Interviewer: The target is the Legionella UPF0102 protein LFA_3775: MITQQTGRVAEKKALAYLQEQGLKLVTCNYSCRLGEIDLIMRDREYLVFIEVRSRTNANYGGGLASITYSKKQKIIKATSHYLLKNRVQDKFPLRFDVISLDGASSSIVWLKDAFGMDY

The starting nanobody, numbered sequentially along its chain, is: QVQLVESGGGLVQAGGSLRLSCAASGFGFIPIVAWWYRQAPGKEREWVAAIIAFDGETWYADSVKGRFTISRDNAKNTVYLQMNSLKPEDTAVYYCNVLILRRGEPAYWYWGQGTQVTVSA

In silico complex, binder last:
């Protein structure tokens, strides 16, 4: 588990990086009872739901570790809630991306379409 | 490729019931969220109900709460809309709309062709 302060720094770095890549911010830190989403952005026609991961200290492997089944389910639930609340269902294809930040190397890895069929 | 087929529409008297089905055919996909919409003549399409495929959590528009029930059968890749206590204002073409994920691709919305529901006074 990363600290609140470290998570905020990682999210700010991810946002800045993605904005440099041409994505437009819709909202950050969307939360509901069912889960949370770190960043929601537009990339051309796509509405993109982004999980930001970082490694702080040597607690885990690099930030490229796969997202757990439980975390994917929470993201999908929060996405569904977002779509209903904001009445944007059926207007955009959706993409689920991961931004991985390695604090040791300061590298950023952007994994587009990071969710698979293993639910 | 994925194809959605709705069925179960028809003519029914007010107070009656109908059960709509939306079956997804194809392979190599995972339905994420399924929605029912309806569109009455001269009106905009409106959302009716939604269900998350993996755990069955549901949401309803206020106009149908307590009368309509959305459910799913994952083994058949089918979503249902049980419509009870039907009213003439429920008359519309009903569409299913499913968000489907394929490995390594964006999730896309798929629409069925619609099924007519007509509720007579």
């Amino acid at each position: 588990m990363i600290t609140q302060q470290t998570g905020r720094v990682a999210e700010k770095k991810a946002l800045a990086y993605l904005q440099e890549q041409g994505l437009k911010l819709v909202t950050c830190n969307y939360s509901c009872r069912l889960g949370e989403i770190d960043l929601i952005m537009r990339d051309r026609e796509y509405l993109v739901f982004i999980e930001v991961r970082s490694r702080t200290n040597a607690n885990y492997g690099g930030g490229l570790a796969s997202i757990t089944y439980s975390k994917k389910q929470k993201i999908i639930k929060a996405t569904s809630h977002y779509l209903l609340k904001n009445r944007v269902q059926d207007k955009f294809p959706l993409r689920f991306d991961v931004i991985s930040l390695d604090g040791a190397s300061s590298s950023i890895v952007w994994l587009k379409d990071a969710f698979g069929m293993d639910y | 490729q994925v194809q959605l087929v709705e069925s179960g529409g028809g003519l029914v008297q007010a107070g009656g019931s109908l059960r709509l089905s939306c079956a997804a055919s194809g392979f190599g996909f995972i339905p994420i969220v399924a929605w029912w919409y309806r569109q009455a003549p001269g009106k905009e399409r409106e959302w009716v109900a939604a269900i998350i495929a993996f755990d069955g959590e549901t949401w309803y528009a206020d106009s149908v709460k307590g009368r309509f029930t959305i459910s799913r059968d994952n083994a058949k890749n089918t979503v249902y809309l049980q419509m009870n206590s039907l009213k003439p204002e429920d008359t519309a073409v009903y569409y299913c709309n499913v968000l489907i994920l394929r490995r390594g691709e964006p999730a896309y919305w798929y629409w069925g062709q619609g099924t007519q529901v007509t509720v007579s006074a």

Every structure and binding outcome here is computed, not measured.

The first trial is I52F, in the binder's CDR2, where isoleucine rests against target K77 and S80. Does it help, hurt or make no difference?

Designer: It is predicted to be about neutral. Phenylalanine keeps those neighbours and reaches target I76, so the extra bulk seems tolerated without paying off. The starting sequence remains the working design.

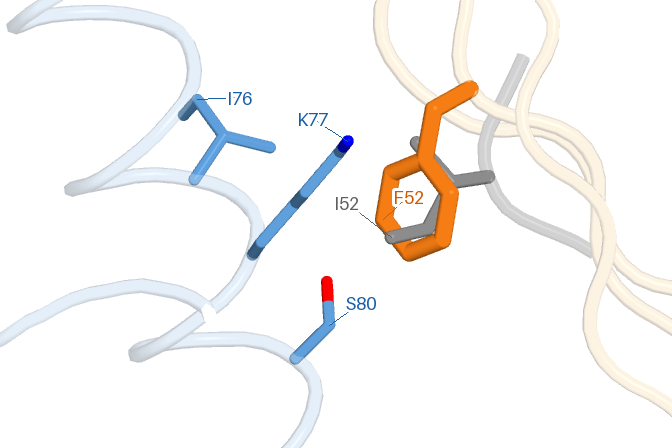
I52F beside target I76, K77 and S80, with the old side chain gray, the new one orange and target residues blue. Throughout, dashed lines are the polar contacts of just the one model drawn; the discussion ignores those that don't recur across predictions.

Interviewer: Take F54S, L99V and L101M. Binder F54 lies against target Q73 and K77; in CDR3, L99 grazes target L94, and L101 meets target F115 and Y119. Does binding rise?

Designer: No, predicted binding falls. Methionine spreads across target I76, F96 and F115 to M117, and valine still grazes L94, but serine only brushes Q73. Lost packing there may outweigh methionine's reach.

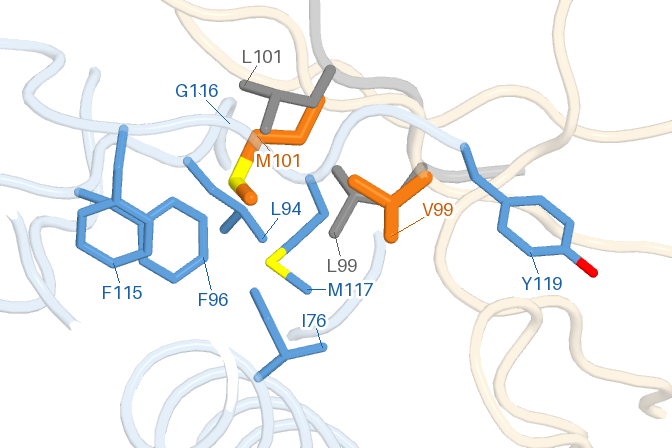
L101M and L99V near target L94, F96, F115 and M117.

Interviewer: Binder I30, in CDR1, contacts target Y119, E105 brushes target D113, and A107 forms a backbone hydrogen bond with target L94. Do I30Y, E105Y and A107F leave binding unchanged?

Designer: No, predicted binding drops sharply, and the nanobody has no reliable placement. The added rings might crowd the interface, but there are no trustworthy contacts to show it.

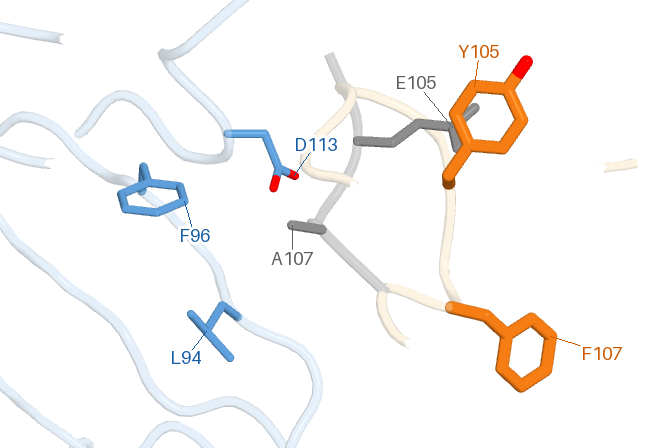
A107F and E105Y, overlaid on the earlier pose, near target L94, F96 and D113.

Interviewer: How does binding shift, if at all, with I30L, I32E and L99E? The original residues touch target Y119, I76 and, lightly, L94, respectively.

Designer: It shifts far downward in the prediction, with no dependable pose. Glutamates facing hydrophobic residues would shed water without finding a compensating charge, a plausible cause.

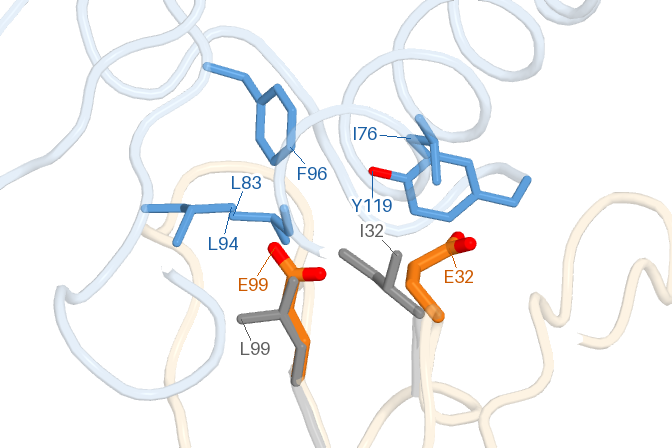
I32E and L99E near target I76, L94 and F96.

Interviewer: Binder E57 forms a salt bridge with target R33, G104 skims target D113 and F115, and Y108 leans on target P93. How do E57D, G104S and Y108M affect the bound state?

Designer: The modelled bound state is destabilised. The shorter aspartate pairs with target K77 instead, serine finds no lasting partner, and methionine keeps P93. Any of the three could be responsible.

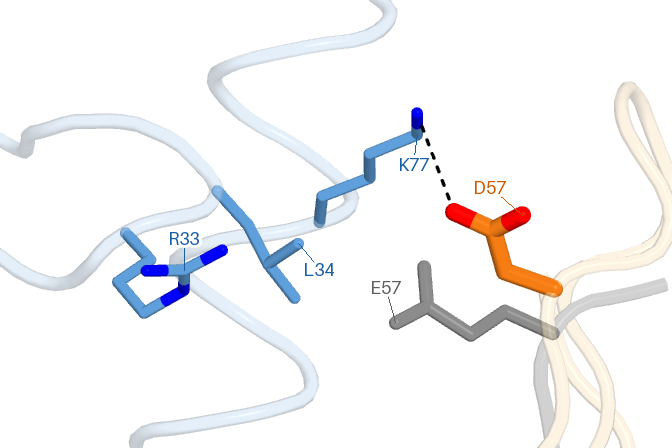
E57D with target R33, L34 and K77.

Interviewer: Rate F54L alone, replacing the CDR2 ring that lies against target Q73 and K77.

Designer: It is predicted to help, and gives the new working design. Leucine contacts target Q73 and I76. Elsewhere, binder I32 reaches target F96, L99 settles against target L94, and W111 hydrogen-bonds to target D90. A smaller, still hydrophobic side chain probably lets the nanobody seat better against this helix.

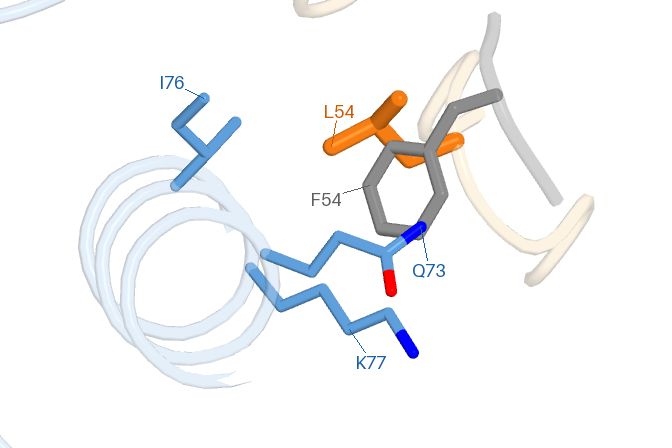
F54L beside target Q73, I76 and K77.

Interviewer: Binder W35 covers target L83, L84 and Q89, E105 brushes target D113, and A107 bonds to the backbone of target L94. Does binding rise after W35N, E105K and A107L?

Designer: No, it is predicted to fall steeply. Asparagine hydrogen-bonds to Q89 but leaves both leucines, and lysine merely grazes target G116. The new leucine meets target F96, but the backbone bond is gone. Losing that bond and the tryptophan's hydrophobic cover probably both cost.

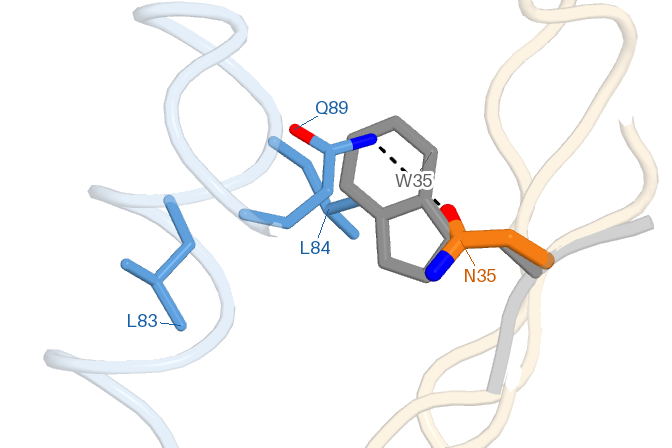
W35N facing target L83, L84 and Q89.

Interviewer: Binder I32 now touches target I76 and F96, while L54 touches target Q73 and I76. Is binding unchanged by I32F with L54T?

Designer: No, computed binding goes down a long way. Phenylalanine meets target M117 instead, and threonine hydrogen-bonds to Q73. Both leave I76, which suggests that a polar bond poorly repays uncovering it.

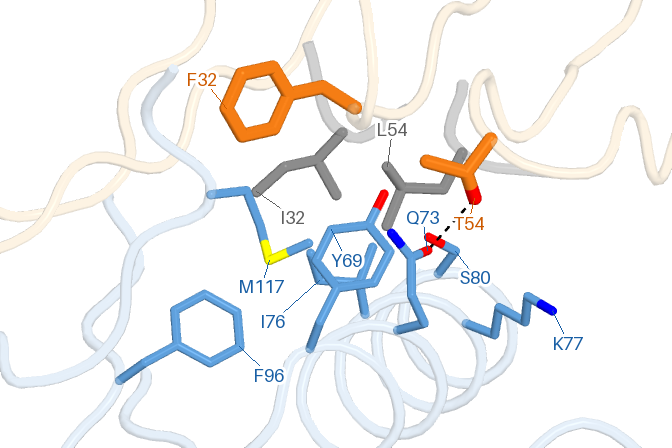
I32F and L54T around target Q73, I76, F96 and M117.

Interviewer: How does binding shift with P106A? This CDR3 proline sits against target Y46 and D113.

Designer: Downward, by prediction. Alanine retains Y46 and adds a backbone hydrogen bond to D113, while binder R103 loses target M117. Proline's ring probably supplies packing and loop rigidity that the new bond cannot replace.

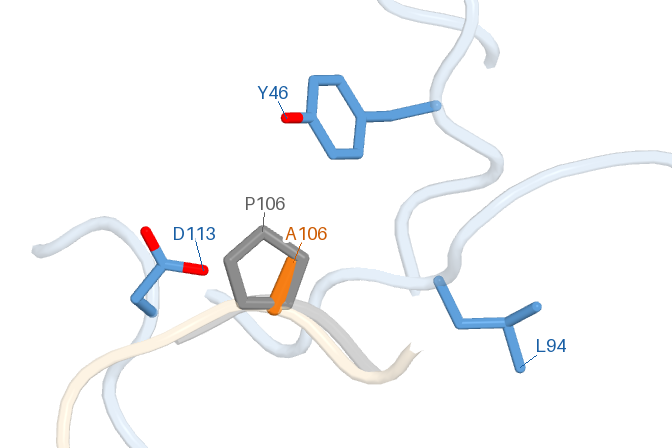
P106A near target Y46, L94 and D113.

Interviewer: Binder I30 contacts target Y119, and I32 contacts target I76 and F96. What do I30F and I32F do to the bound state?

Designer: It is strongly destabilised in the model. F30 only skims Y119, and F32 has no persistent contact. In these surroundings, the two rings apparently fail to settle against the target.

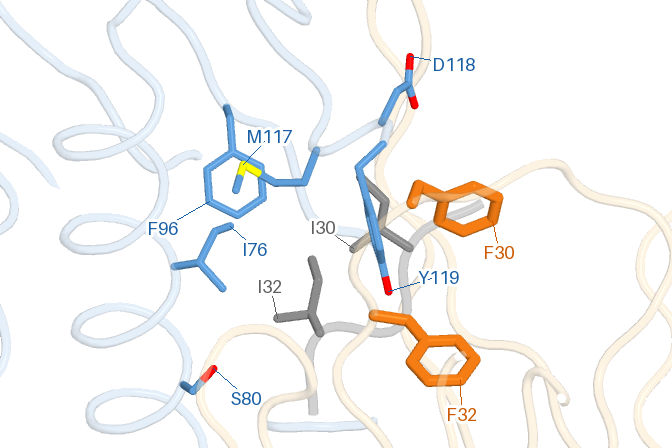
I32F and I30F near target I76, F96 and Y119.

Interviewer: Rate R103W, P106Y and W109N. Binder R103 meets target G116 and M117, and P106 meets target Y46 and D113. W109 lies across target L83, Q89 and D90 and hydrogen-bonds to the backbone of target F92.

Designer: They are predicted to hurt badly, leaving the pose uncertain. Asparagine cannot match tryptophan's broad surface, and the proline is lost again, though neither effect is isolated here.

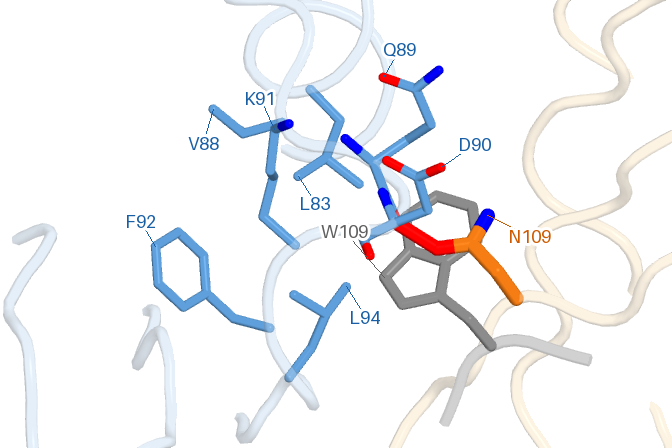
W109N among target L83, Q89, D90 and F92.

Interviewer: Does binding rise with L101I and A107S? Binder L101 now just grazes target F115 and G116, and A107 has its backbone bond to target L94.

Designer: No, predicted binding falls heavily, and no convincing complex emerges. The contacts don't explain why such modest replacements cost so much, although the CDR3 loop's shape may be sensitive to them.

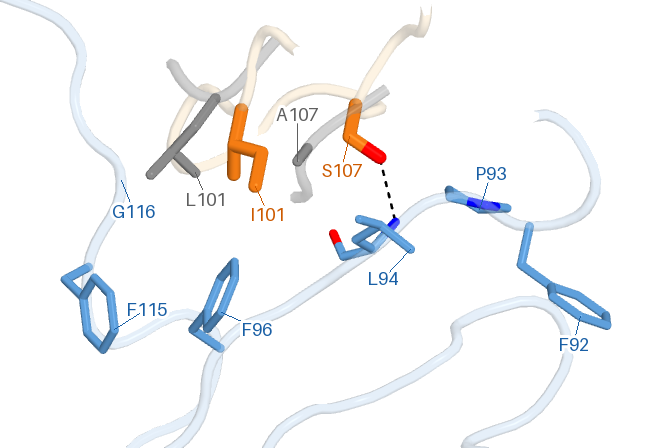
L101I and A107S near target L94, F96 and F115.

Interviewer: Binder L99 rests on target L94, and E105 lightly meets target D113. Do L99Y and E105Y leave binding as it is?

Designer: No, it goes far down in the prediction, without a credible pose. Tyrosine may be too large beside L94, but E105Y also appeared in an earlier steep loss and could be responsible.

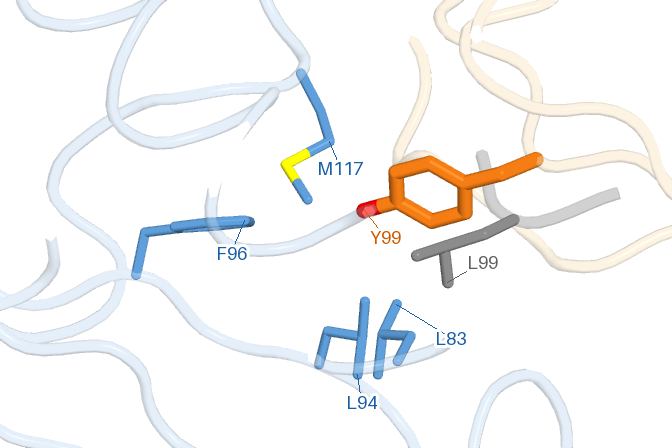
L99Y near target L83, L94 and F96.

Interviewer: How does binding shift with I30F and G56P? Binder I30 touches target Y119, while G56 in CDR2 has no regular partner.

Designer: Predicted binding shifts upward, and both replacements enter the working design. F30 spans target I76 and Y119, and binder V33 gains target S80. Proline makes no lasting contact but could stiffen CDR2. Since I30F fared poorly alongside I32F, its value may depend on its companions.

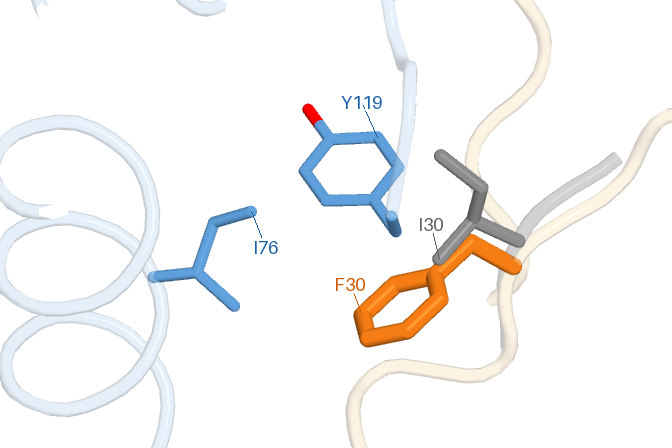
I30F with target I76 and Y119.

Interviewer: Here binder D55 forms a salt bridge with target R33 and touches target L34. L101 contacts target F96, M117 and Y119, and E105 brushes target D113. How do D55K, L101T and E105Q affect the bound state?

Designer: The predicted complex is greatly destabilised, and the pose moves. Lysine loses the salt bridge and just grazes target K77, threonine makes only faint contacts, and glutamine still brushes D113. Likely costs are a positive charge near R33 and K77, and thinner hydrophobic cover over F96.

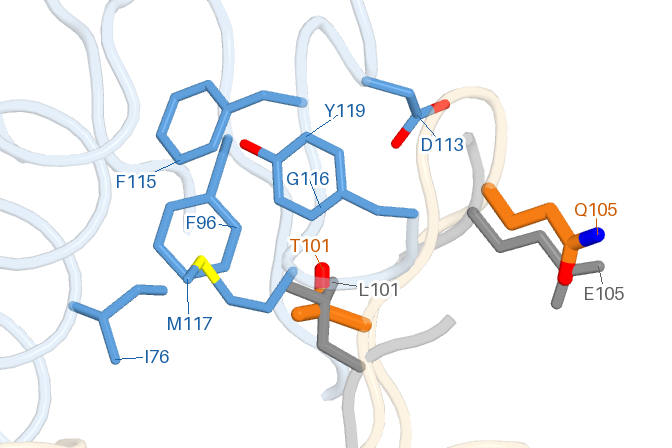
L101T and E105Q near target F96, D113, M117 and Y119.

Interviewer: Rate I32F, A53M and L99P. Binder I32 touches target I76 and F96, A53 has no steady partner, and L99 touches target L94.

Designer: They are predicted to help, and all three join the working design. F32 bridges I76 and L94, proline keeps L94, and methionine stays off the target. Binder I52 also gains target H81, and N97 gains target D90. Perhaps the compact proline makes room for a ring that did not settle earlier, but the credit belongs to the combination.

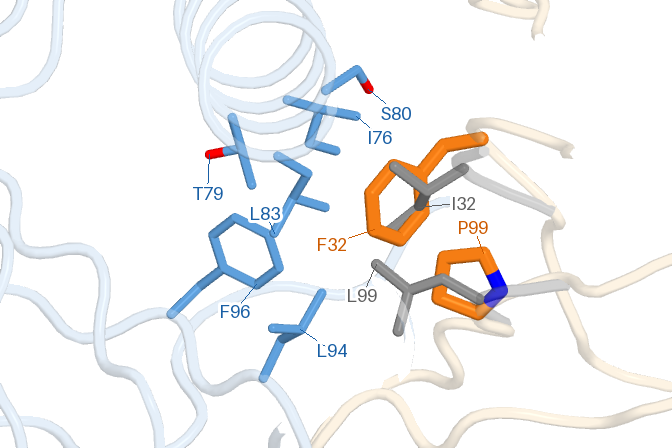
I32F and L99P around target I76, L83, L94 and F96.

Interviewer: Does binding rise after P31G? This CDR1 proline only skims target Y119.

Designer: No, predicted binding stays roughly flat, so the working design keeps proline. Glycine grazes target I76, and binder F29 gains contact there too. This position seems to carry little of the interface.

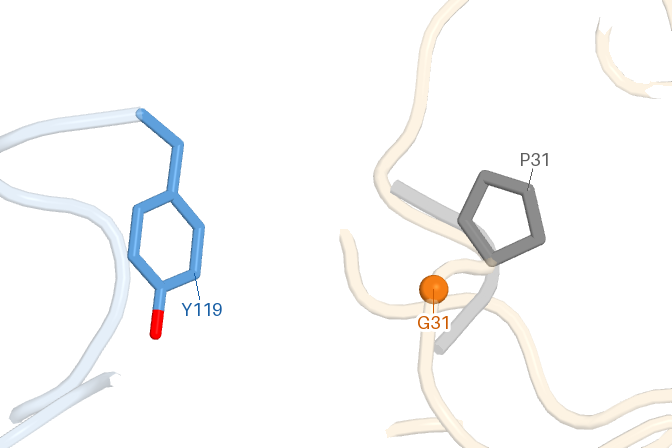
P31G near target Y119.

Interviewer: Binder L54 now contacts target I76 and K77, W59 covers target L84 and K85, and N97 meets target D90. Do L54F, W59Y and N97Q leave binding unchanged?

Designer: No, modelled binding drops a great deal. Phenylalanine leaves I76 and only brushes target Y69, Q73 and K77. Tyrosine keeps L84 but loses K85, and glutamine makes just glancing contact. Binder W111 also loses its hydrogen bond to D90, so the loosening appears widespread.

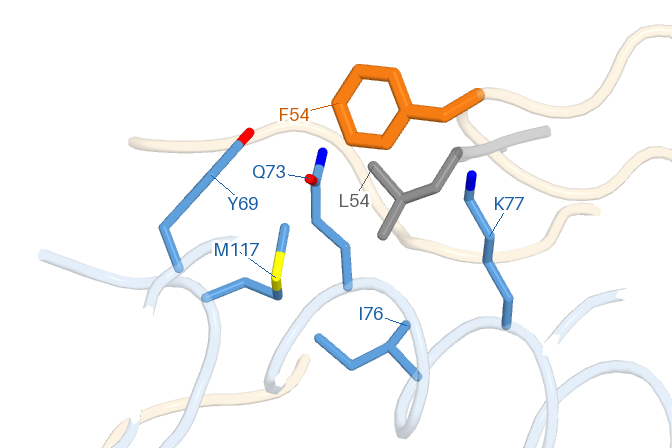
L54F near target Y69, Q73, I76 and K77.

Interviewer: How does binding shift with L54F, P106D and Y108N? The current residues lie against target I76 and K77, target Y46 and D113, and target P93, respectively.

Designer: Far downward in the prediction, with no trustworthy placement. This undoes the favourable leucine, removes the ring over P93, and swaps proline for an acid that D113 might repel. Each could contribute.

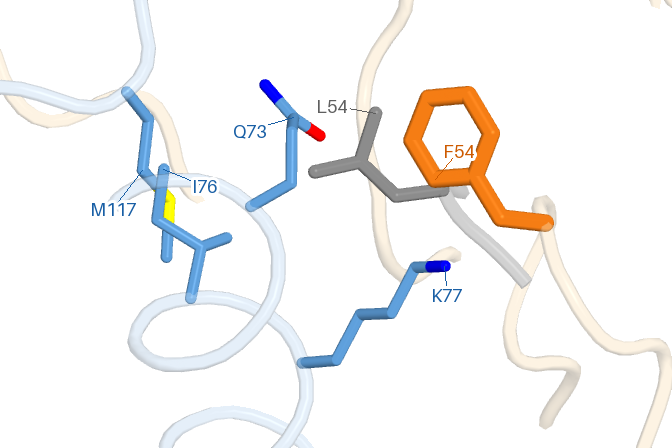
L54F beside target Q73, I76 and K77.

Interviewer: Which design comes out best overall?

Designer: The working design carrying I30F, I32F, A53M, F54L, G56P and L99P. It is predicted to bind far better than the start, with a confidently modelled interface. Its sequence is: QVQLVESGGGLVQAGGSLRLSCAASGFGFFPFVAWWYRQAPGKEREWVAAIIMLDPETWYADSVKGRFTISRDNAKNTVYLQMNSLKPEDTAVYYCNVPILRRGEPAYWYWGQGTQVTVSA

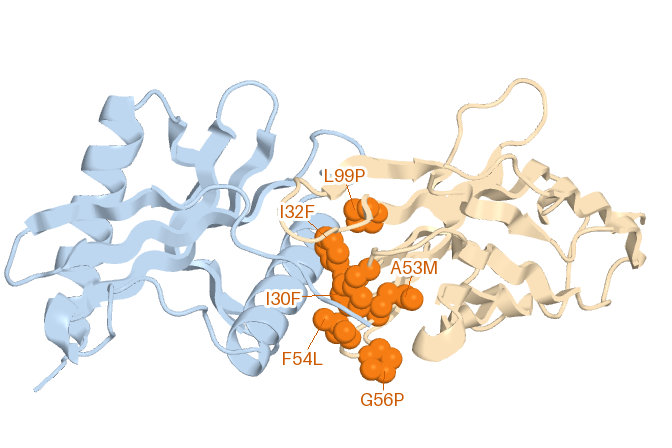
The whole final complex, with the target pale blue, the binder pale orange and side chains that differ from the start as orange spheres.

Interviewer: What does this target want from a binder?

Designer: The predictions favor well-fitted hydrophobic cover along its helix from I76 to L84. Binder L54 and F32 meet target I76, while I52, W35 and W59 gather around target L84. Leucine beats phenylalanine at binder position 54 in a direct comparison. The rings at 30 and 32 are favored only in particular combinations.

They also favor a CDR3 shaped to the target's strand and neighbouring loops. Binder P99 sits on target L94, the small A107 bonds to that residue's backbone, and L101 covers target F96. Binder P106, supported by its own trial, fits against target Y46 and D113. Broad aromatics at binder 108 and 109 cover target P93 and the patch around L83 and Q89.

Around this core, the best model has acidic binder D55 and E57 facing target R33, binder R103 paired with target D118, and hydrogen bonds from binder Y37 and W111 to target Q89 and D90.

The predictions discourage charged or small polar side chains on the hydrophobic patches, shrinking the tryptophans, a positive charge at binder 55, and extra bulk at 105 or 107. Most of those warnings come from combined replacements, so they apply more firmly to the combinations than to any single position.